The starting design is an antibody Fv directed at a putative Se/S carrier protein-like domain-containing protein from Treponema. Every structure and outcome here is computed rather than measured, reflecting how a predicted interface is judged.

Target: MKEYLITFHTHYDSLVCMRAVNKTDNAKTGELTAKLVPVPRSVSSSCGTALKLIFKEGLAFDKDYFSQFDYDAFYYLSEDGKYVEV

Starting design: VH: QVQLVQSGAEVKKPGASVKVSCRASGYTIDDDLYSWVRQAPGQGLEWMGWIFSEFDLRDYSQKLQGRVTMTTDTSTNTVYMELRTLQSDDTAVYYCARDPDEDDYGFLFFTMDVWGQGTTVTVSS VL: DVVMTQSPLSLPVTLGQPASISCRSSQSFVKRNRKMYLNWFQQGPGQSPRRLIYKVTIRDSGVPDRFSGSGSGTDFTLKISRVEAEDVGVYYCMQQSHYPFTFGGGTKVEIK

This is the structural model for those sequences.
Amino acid sequence: MKEYLITFHTHYDSLVCMRAVNKTDNAKTGELTAKLVPVPRSVSSSCGTALKLIFKEGLAFDKDYFSQFDYDAFYYLSEDGKYVEV
Amino acid sequence: QVQLVQSGAEVKKPGASVKVSCRASGYTIDDDLYSWVRQAPGQGLEWMGWIFSEFDLRDYSQKLQGRVTMTTDTSTNTVYMELRTLQSDDTAVYYCARDPDEDDYGFLFFTMDVWGQGTTVTVSS
Amino acid sequence: DVVMTQSPLSLPVTLGQPASISCRSSQSFVKRNRKMYLNWFQQGPGQSPRRLIYKVTIRDSGVPDRFSGSGSGTDFTLKISRVEAEDVGVYYCMQQSHYPFTFGGGTKVEIK
């Protein structure tokens, strides 16, 4: 499983992104999970709410899909539990 | 048929609080975003804030921060707006409005397709 | 905050004649990642607002085709091709492209 985190400038932007992702085919099949979570302490954000993405093994990650949303920053969760900006 | 029915008119003194209810019928509120909008006599519409009940996620206009609280009660299918420390310029008609999940293009947006009938709040000494 | 400026503030119209209402934003809605989200609401006397048009051009269900919306960037227009008595009231634009969402000041349509 691969985990990513997206931060936003406002709660509204986080909600827009989550609802859009959950309408995708990958989310409907359970291959991608998108859920709003509190921003982790190690991540700086102005709104306090982030979107956690969990991808099934073998599912291609397409960051360009997310360029349509007004997000702040994009992170992956490394195997040692650290968020690394991508 | 989707409807939003609001609580009745209120008369308050300065410094008091008011809590307006907005009950949905014809659907369940747990997947929708609700906005509150107010209108002072003879004036335009002012957006107050929104609540998304599924995650208890909410945000308020900067003007009203610290004085407004929006909540939901899914057991009664009702959204609430409470405005505290009332002053005379809070005299207005208060509306709730729904922003449904639209099937279009995967974006959420505040279209406010269903409005409540309004609740008149009068603040006077 | 995005300021939405409507003009005119008051629009007396003869029945059967066209009406045009302008809404101008202080910021452009043309962003790489966003669609133009500008709505029009109609509020009849003593009534709650009613959604008329959303996404600049899309009429809500049950809205007559004499209402049309257009515009892009910072300039948006609501047109009524032939004003009817039921069209009296105040019209508001609202932008949903830049948080927080903001309304225009309103345009009161009256019959002469």

Residues are numbered sequentially along each chain, not by an antibody scheme. The binder sits over a target helix carrying H11, Y12, L15, V16, M18, R19 and K23. Heavy-chain W50, F52 and F55 in CDR-H2 cover H11, Y12, L15, M18 and R19 between them. In CDR-H3, heavy-chain F107, L108 and F110 also lie against the helix, and D101 forms salt bridges with target R19 and K23. Light-chain Y99 and F101 meet target Y12, while light-chain N33 and R34 reach a neighbouring patch at S67 and D70.

The first trial changes L to Y at heavy-chain position 33 and N to M at light-chain position 33. The leucine grazes target L15, and the asparagine rests on target S67, hydrogen bonding to its backbone. The pair comes out behind in the prediction and is dropped. The variant cannot be placed reliably, so there are no contacts to explain the loss.

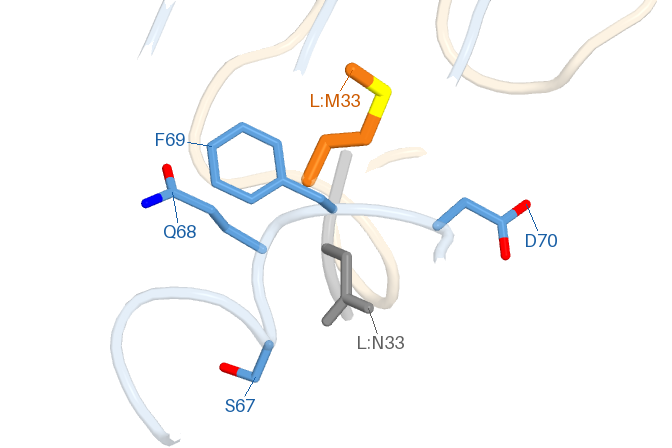
N to M at light-chain position 33, with the old side chain gray, the new one orange and target S67, Q68, F69 and D70 blue. Here and below, any dashes link polar atoms that lie close in one sampled model; the text counts only contacts that most of the models share.

Trial 2 changes Q to Y at light-chain position 96, a CDR-L3 site in faint contact with target Y12. Computed binding goes down, and the starting design stays. A bulky ring may be hard to fit here, but the pose is too uncertain to tell.

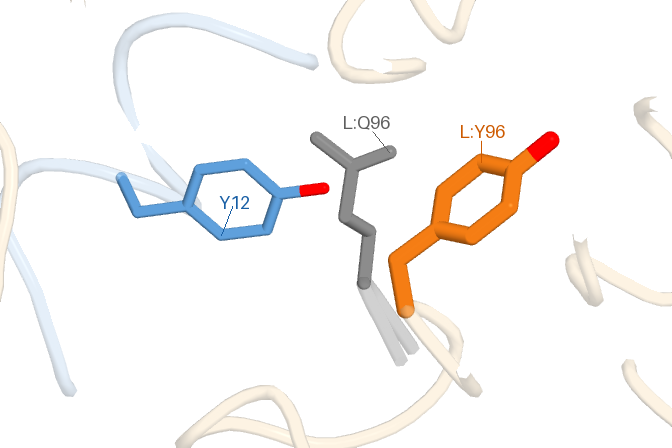
Q to Y at light-chain position 96, beside target Y12.

Trial 3 makes the same mutation twice, F to Y at heavy-chain positions 52 and 55. The first ring lies on target L15 and R19, the second on M18. The result is a predicted gain, making this the best design so far. Heavy-chain Y52 keeps only L15, while Y55 touches both M18 and the strand residue L36. Tyrosine preserves aromatic packing and adds a hydroxyl, which may suit a partly exposed surface, though neither mutation can take the credit alone.

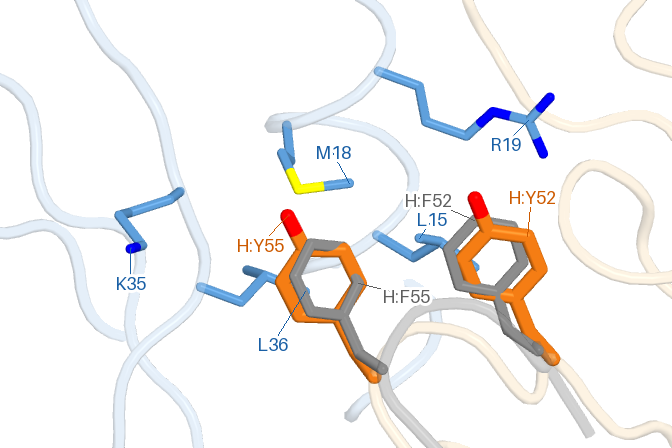
F to Y at heavy-chain positions 52 and 55, with target L15, M18, R19 and L36.

Trial 4 changes Y to Q at heavy-chain position 52, where the tyrosine leans on target L15. Computed binding holds about level, and tyrosine stays. Glutamine reaches L15 too, suggesting that this contact does not require a ring.

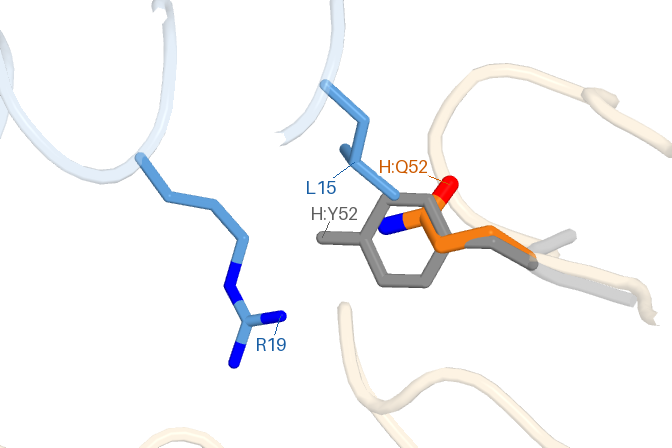
Y to Q at heavy-chain position 52, near target L15 and R19.

In trial 5, the heavy chain takes D to Y at position 32 and L to V at position 108. The aspartate has no lasting contact, while the leucine covers target L15, V16 and R19. The prediction is essentially unchanged, and neither is kept. The tyrosine finds no partner and the shorter valine only brushes R19, but heavy-chain L33 settles onto target L15, perhaps offsetting the lost packing.

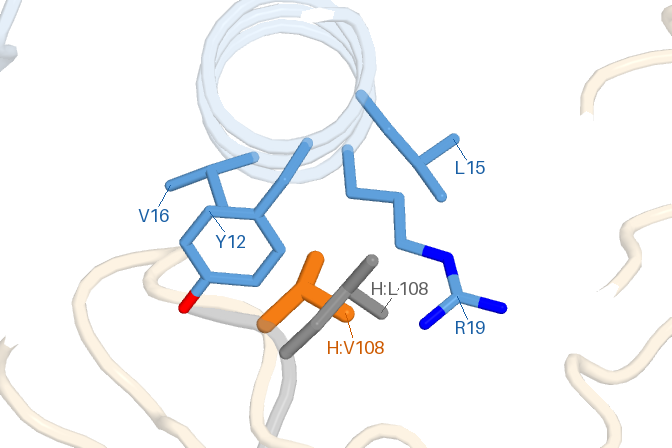
L to V at heavy-chain position 108, with target Y12, L15, V16 and R19.

Trial 6 replaces two aromatics: F to N at heavy-chain position 107, which touches target V16 and F69, and Y to I at light-chain position 99, which touches target Y12. Computed binding goes up, and both are carried forward. The asparagine makes no stable contact, and the isoleucine stays on Y12. Elsewhere, heavy-chain L33 gains target Y12 and L15 and heavy-chain L108 gains A20, while heavy-chain E102 loses its backbone hydrogen bond to K23. Less bulk may let the binder reseat on the helix, although the two mutations' shares are unknown.

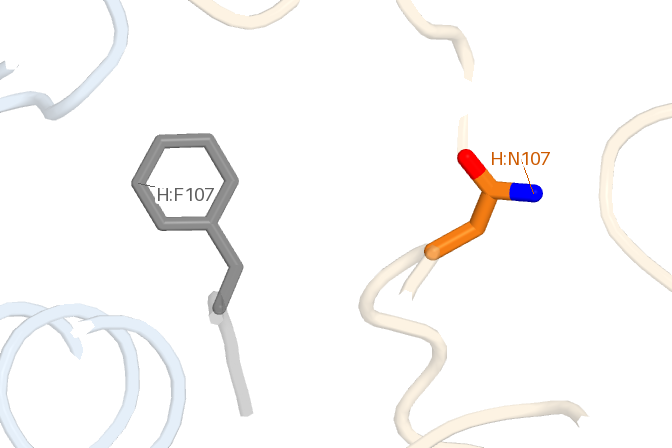
F to N at heavy-chain position 107, with the old binder laid onto the new pose and no target residue close enough to draw.

Trial 7 changes W to Q at heavy-chain position 50, where the tryptophan spans target H11, Y12 and L15. The predicted loss is large, so tryptophan remains. Glutamine scarcely reaches Y12, and new hydrogen bonds from heavy-chain D59 to the backbone of H11 and Y12 do not compensate. The broad indole probably supplies a packing surface that a slim polar side chain cannot.

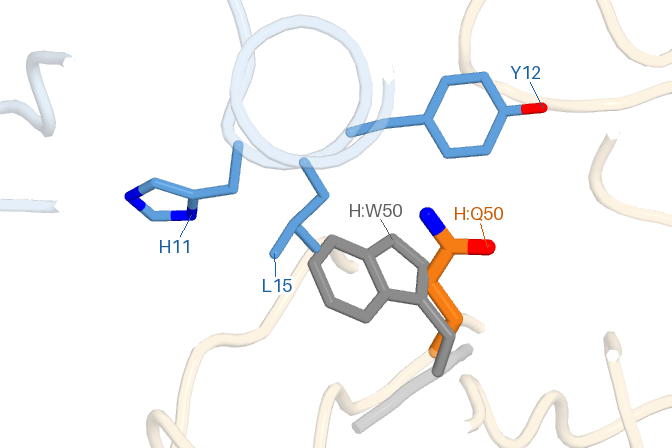
W to Q at heavy-chain position 50, with target H11, Y12 and L15.

Trial 8 pairs L to N at heavy-chain position 33 with N to D at light-chain position 33. The leucine now sits on target Y12 and L15, and the asparagine lies against target Q68, bonded backbone to backbone. This variant comes out behind in the prediction and is set aside. Light-chain D33 preserves the Q68 contacts, whereas heavy-chain N33 trades its packing for a hydrogen bond to target R19. Lost hydrophobic cover is a plausible cause, though the added charge could also matter.

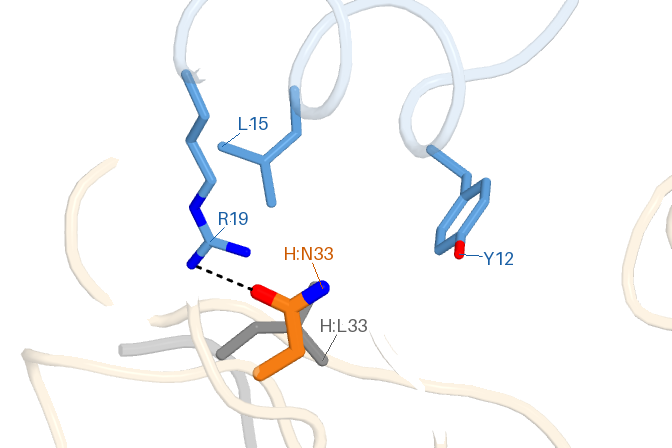
L to N at heavy-chain position 33, among target Y12, L15 and R19.

Trial 9 combines F to M at heavy-chain position 110 with I to S at light-chain position 99. Both old residues press on target Y12, and the phenylalanine also meets V16 and R19. Computed binding goes down sharply, and both are discarded. Methionine retains only Y12, which serine hardly touches. Heavy-chain L33 also leaves target L15, and light-chain R32 stops packing against D70. Together the mutations seem to thin the hydrophobic cluster around Y12.

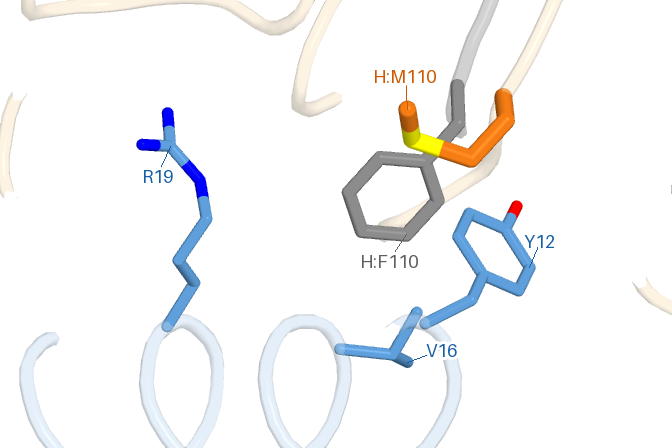
F to M at heavy-chain position 110, with target Y12, V16 and R19.

Trial 10 changes D to G at heavy-chain position 103 and L to V at heavy-chain position 108. The aspartate has no steady partner, and the leucine now rests only on target A20. The pair comes out ahead in the prediction and becomes the best design so far. The glycine backbone hydrogen bonds to target K23, valine nestles among V16, R19, A20 and K23, and heavy-chain F110 adds L15. The same valine made little contact in trial 5, so its fit probably depends on its surroundings, perhaps the flexible glycine or the mutations kept in trial 6.

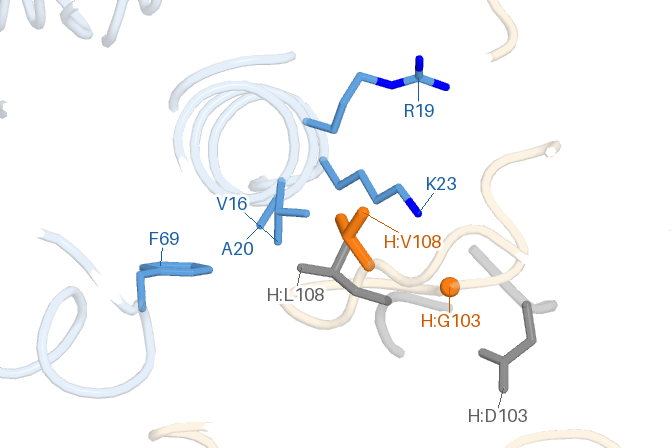
D to G at heavy-chain position 103 and L to V at 108, with target V16, R19, A20 and K23.

Trial 11 tries H to K at light-chain position 98, which just skims target D70. There is no clear predicted gain or loss, and histidine stays. Lysine could in principle pair with the aspartate, but it forms no persistent contact: a nearby opposite charge does not guarantee a salt bridge.

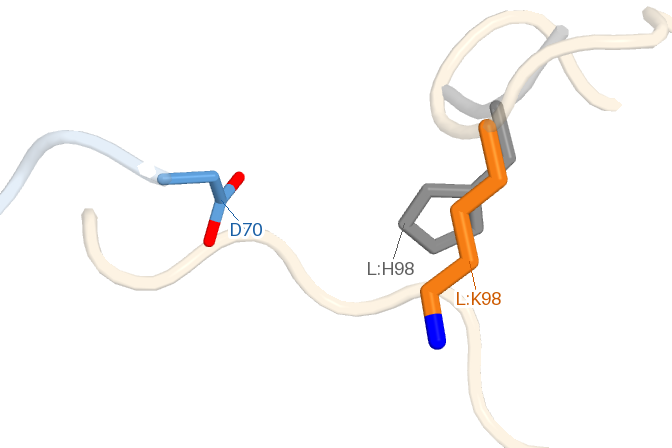
H to K at light-chain position 98, near target D70.

Trial 12 makes Y to R at heavy-chain position 55 and R to G at light-chain position 32. The tyrosine covers target M18 and L36, and the arginine runs along Q68, F69 and D70, with hydrogen bonds to S67, F69 and D70. Computed binding stays about the same, so neither is adopted. Heavy-chain R55 only grazes the tyrosine's partners, light-chain G32 has none, and light-chain K31 loses its salt bridge with target D13. New contacts from heavy-chain D59 to H11 and light-chain K31 to Q68 may compensate, but do not fully explain the tolerance.

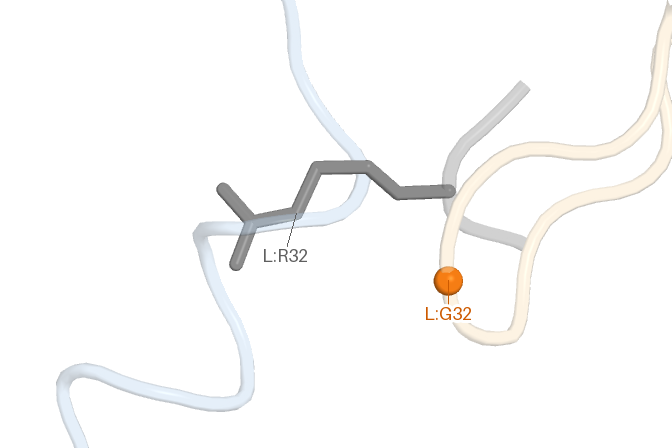
R to G at light-chain position 32, with the old binder laid onto the new pose and no target residue near enough to show.

Trial 13 enlarges two heavy-chain residues, Y to W at position 105 and V to F at position 108. The tyrosine touches target K23 and T24, and the valine V16, R19, A20 and K23. A predicted loss follows, and the pair is dropped. Tryptophan finds no stable contact, while phenylalanine keeps V16 and A20 but exchanges R19 and K23 for Q68 and F69. Heavy-chain D32 gains a salt bridge with R19, yet the larger rings may fit this end of the helix less well.

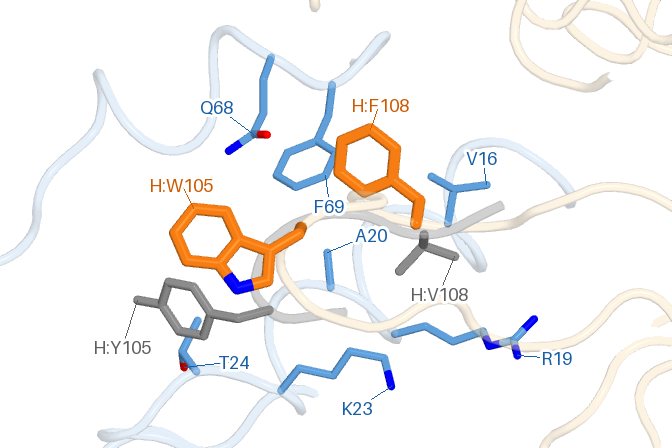
Y to W at heavy-chain position 105 and V to F at 108, with target V16, R19, A20, K23, T24, Q68 and F69.

Trial 14 changes Y to S at heavy-chain position 105, removing the ring that lies on target K23 and T24. Computed binding goes up, giving a new best design so far. Serine has no lasting contact with the target, so the contacts do not explain the gain. A small polar residue may simply be easier for the loop to accommodate.

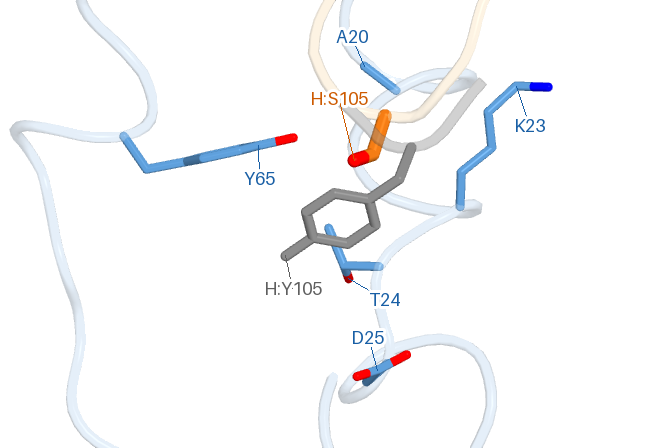
Y to S at heavy-chain position 105, with target A20, K23, T24, D25 and Y65.

Trial 15 alters that serine's neighbours, D to Y at heavy-chain position 104 and G to Q at 106, which lightly touch target K23 and Q68 respectively. The variant comes out far behind in the prediction and is not kept. Tyrosine still only brushes K23, and glutamine meets target Y65. Meanwhile heavy-chain V108 leaves V16, and heavy-chain Y52 and D59 lose hydrogen bonds to R19 and the Y12 backbone. Added bulk or lost flexibility may distort the loop and disturb the wider interface.

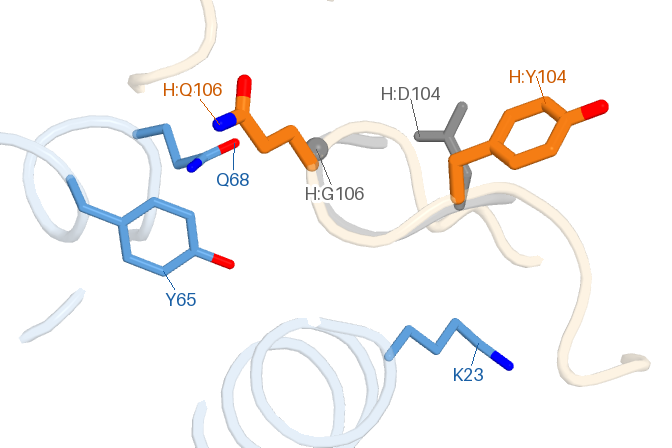
D to Y at heavy-chain position 104 and G to Q at 106, with target K23, Y65 and Q68.

Trial 16 joins V to Y at heavy-chain position 108 with R to K at light-chain position 32. The valine sits among target V16, R19, A20 and K23, and the arginine along Q68, F69 and D70. Computed binding goes down, and both old residues stay. Tyrosine touches V16, A20 and F69, while lysine makes only glancing contact with S67. Light-chain K31 and N33 lose their bonds to target D13 and Q68. As in trial 13, a ring at 108 appears to turn away from R19 and K23, though either mutation could cause the loss.

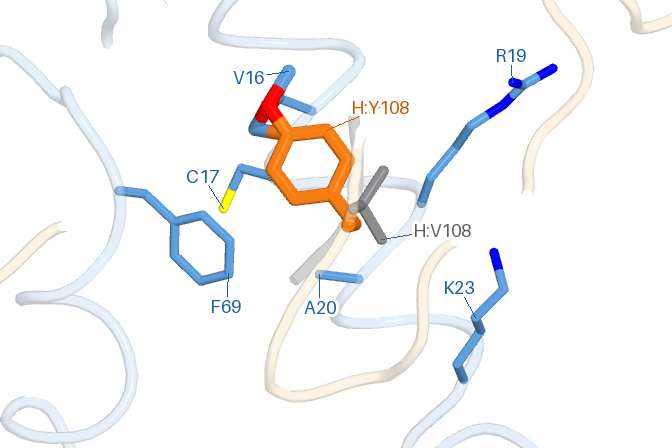
V to Y at heavy-chain position 108, with target V16, R19, A20, K23 and F69.

Trial 17 starts from the same residues and contacts, with V to L at heavy-chain position 108 and R to N at light-chain position 32. It brings a large predicted loss and is discarded. Leucine holds target R19, A20 and K23 but misses V16, and asparagine engages only S67. The light-chain bonds to D13 and Q68 vanish again, and heavy-chain Y52 loses its hydrogen bond to R19. Because glycine at light-chain 32 was tolerated in trial 12, the fit at 108 may matter more, but neither mutation is tested alone.

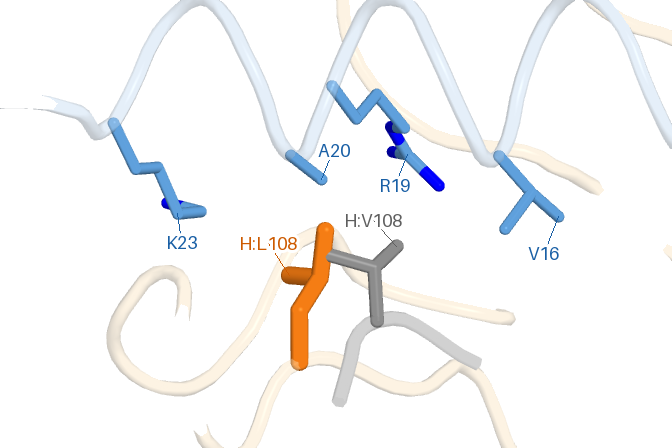
V to L at heavy-chain position 108, with target V16, R19, A20 and K23.

Trial 18 changes D to I at heavy-chain position 59 and V to P at heavy-chain position 108. The aspartate touches target H11 and hydrogen bonds to the Y12 backbone, and the valine contacts V16, R19, A20 and K23. Computed binding goes down steeply, and neither is kept. No dependable pose emerges, so any reason is conjecture: isoleucine's side chain cannot hydrogen bond, and proline could bend the loop unfavorably.

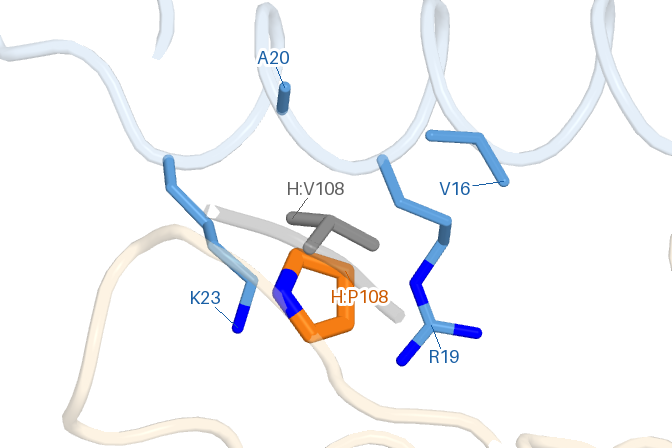
V to P at heavy-chain position 108, with the variant laid onto the earlier design's pose beside target V16, R19, A20 and K23.

The best design overall is the one from trial 14. Its heavy chain carries F to Y at positions 52 and 55, D to G at 103, Y to S at 105, F to N at 107 and L to V at 108, and its light chain Y to I at 99. It comes out far ahead of the start in the prediction, with an interface modelled at moderate confidence.

Final design: VH: QVQLVQSGAEVKKPGASVKVSCRASGYTIDDDLYSWVRQAPGQGLEWMGWIYSEYDLRDYSQKLQGRVTMTTDTSTNTVYMELRTLQSDDTAVYYCARDPDEGDSGNVFFTMDVWGQGTTVTVSS VL: DVVMTQSPLSLPVTLGQPASISCRSSQSFVKRNRKMYLNWFQQGPGQSPRRLIYKVTIRDSGVPDRFSGSGSGTDFTLKISRVEAEDVGVYYCMQQSHIPFTFGGGTKVEIK

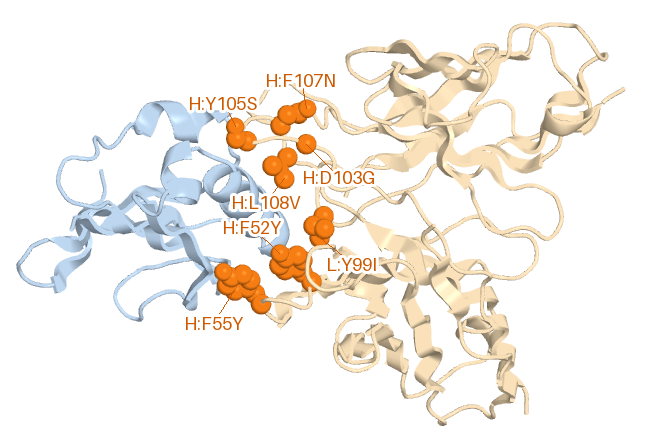
The final complex, with the target pale blue, the binder pale orange and side chains that differ from the start as orange spheres.

Against this target, the predictions favor broad hydrophobic cover around H11, Y12, L15 and V16. Heavy-chain W50 has the clearest support, and it is joined by an aromatic at heavy-chain 110, aliphatic residues at heavy-chain 33 and light-chain 99, and the untested light-chain F101. Further along the helix, they favor a compact valine at heavy-chain 108, in a loop with small or polar residues at 103, 105, 106 and 107.

Polar contacts surround this core: heavy-chain D101 pairs with target R19 and K23, heavy-chain D59 bonds to the Y12 backbone, and light-chain K31, R32 and N33 engage D13 and the stretch from Q68 to D70. Their separate worth is uncertain, and heavy-chain 52 and 55 and light-chain 98 appear to allow some variety. With the caution that most mutations came in pairs, the predictions argue against smaller or polar replacements in the cluster around target Y12, tyrosine at light-chain 96, extra bulk at heavy-chain 104 to 106, and aromatics or proline at heavy-chain 108.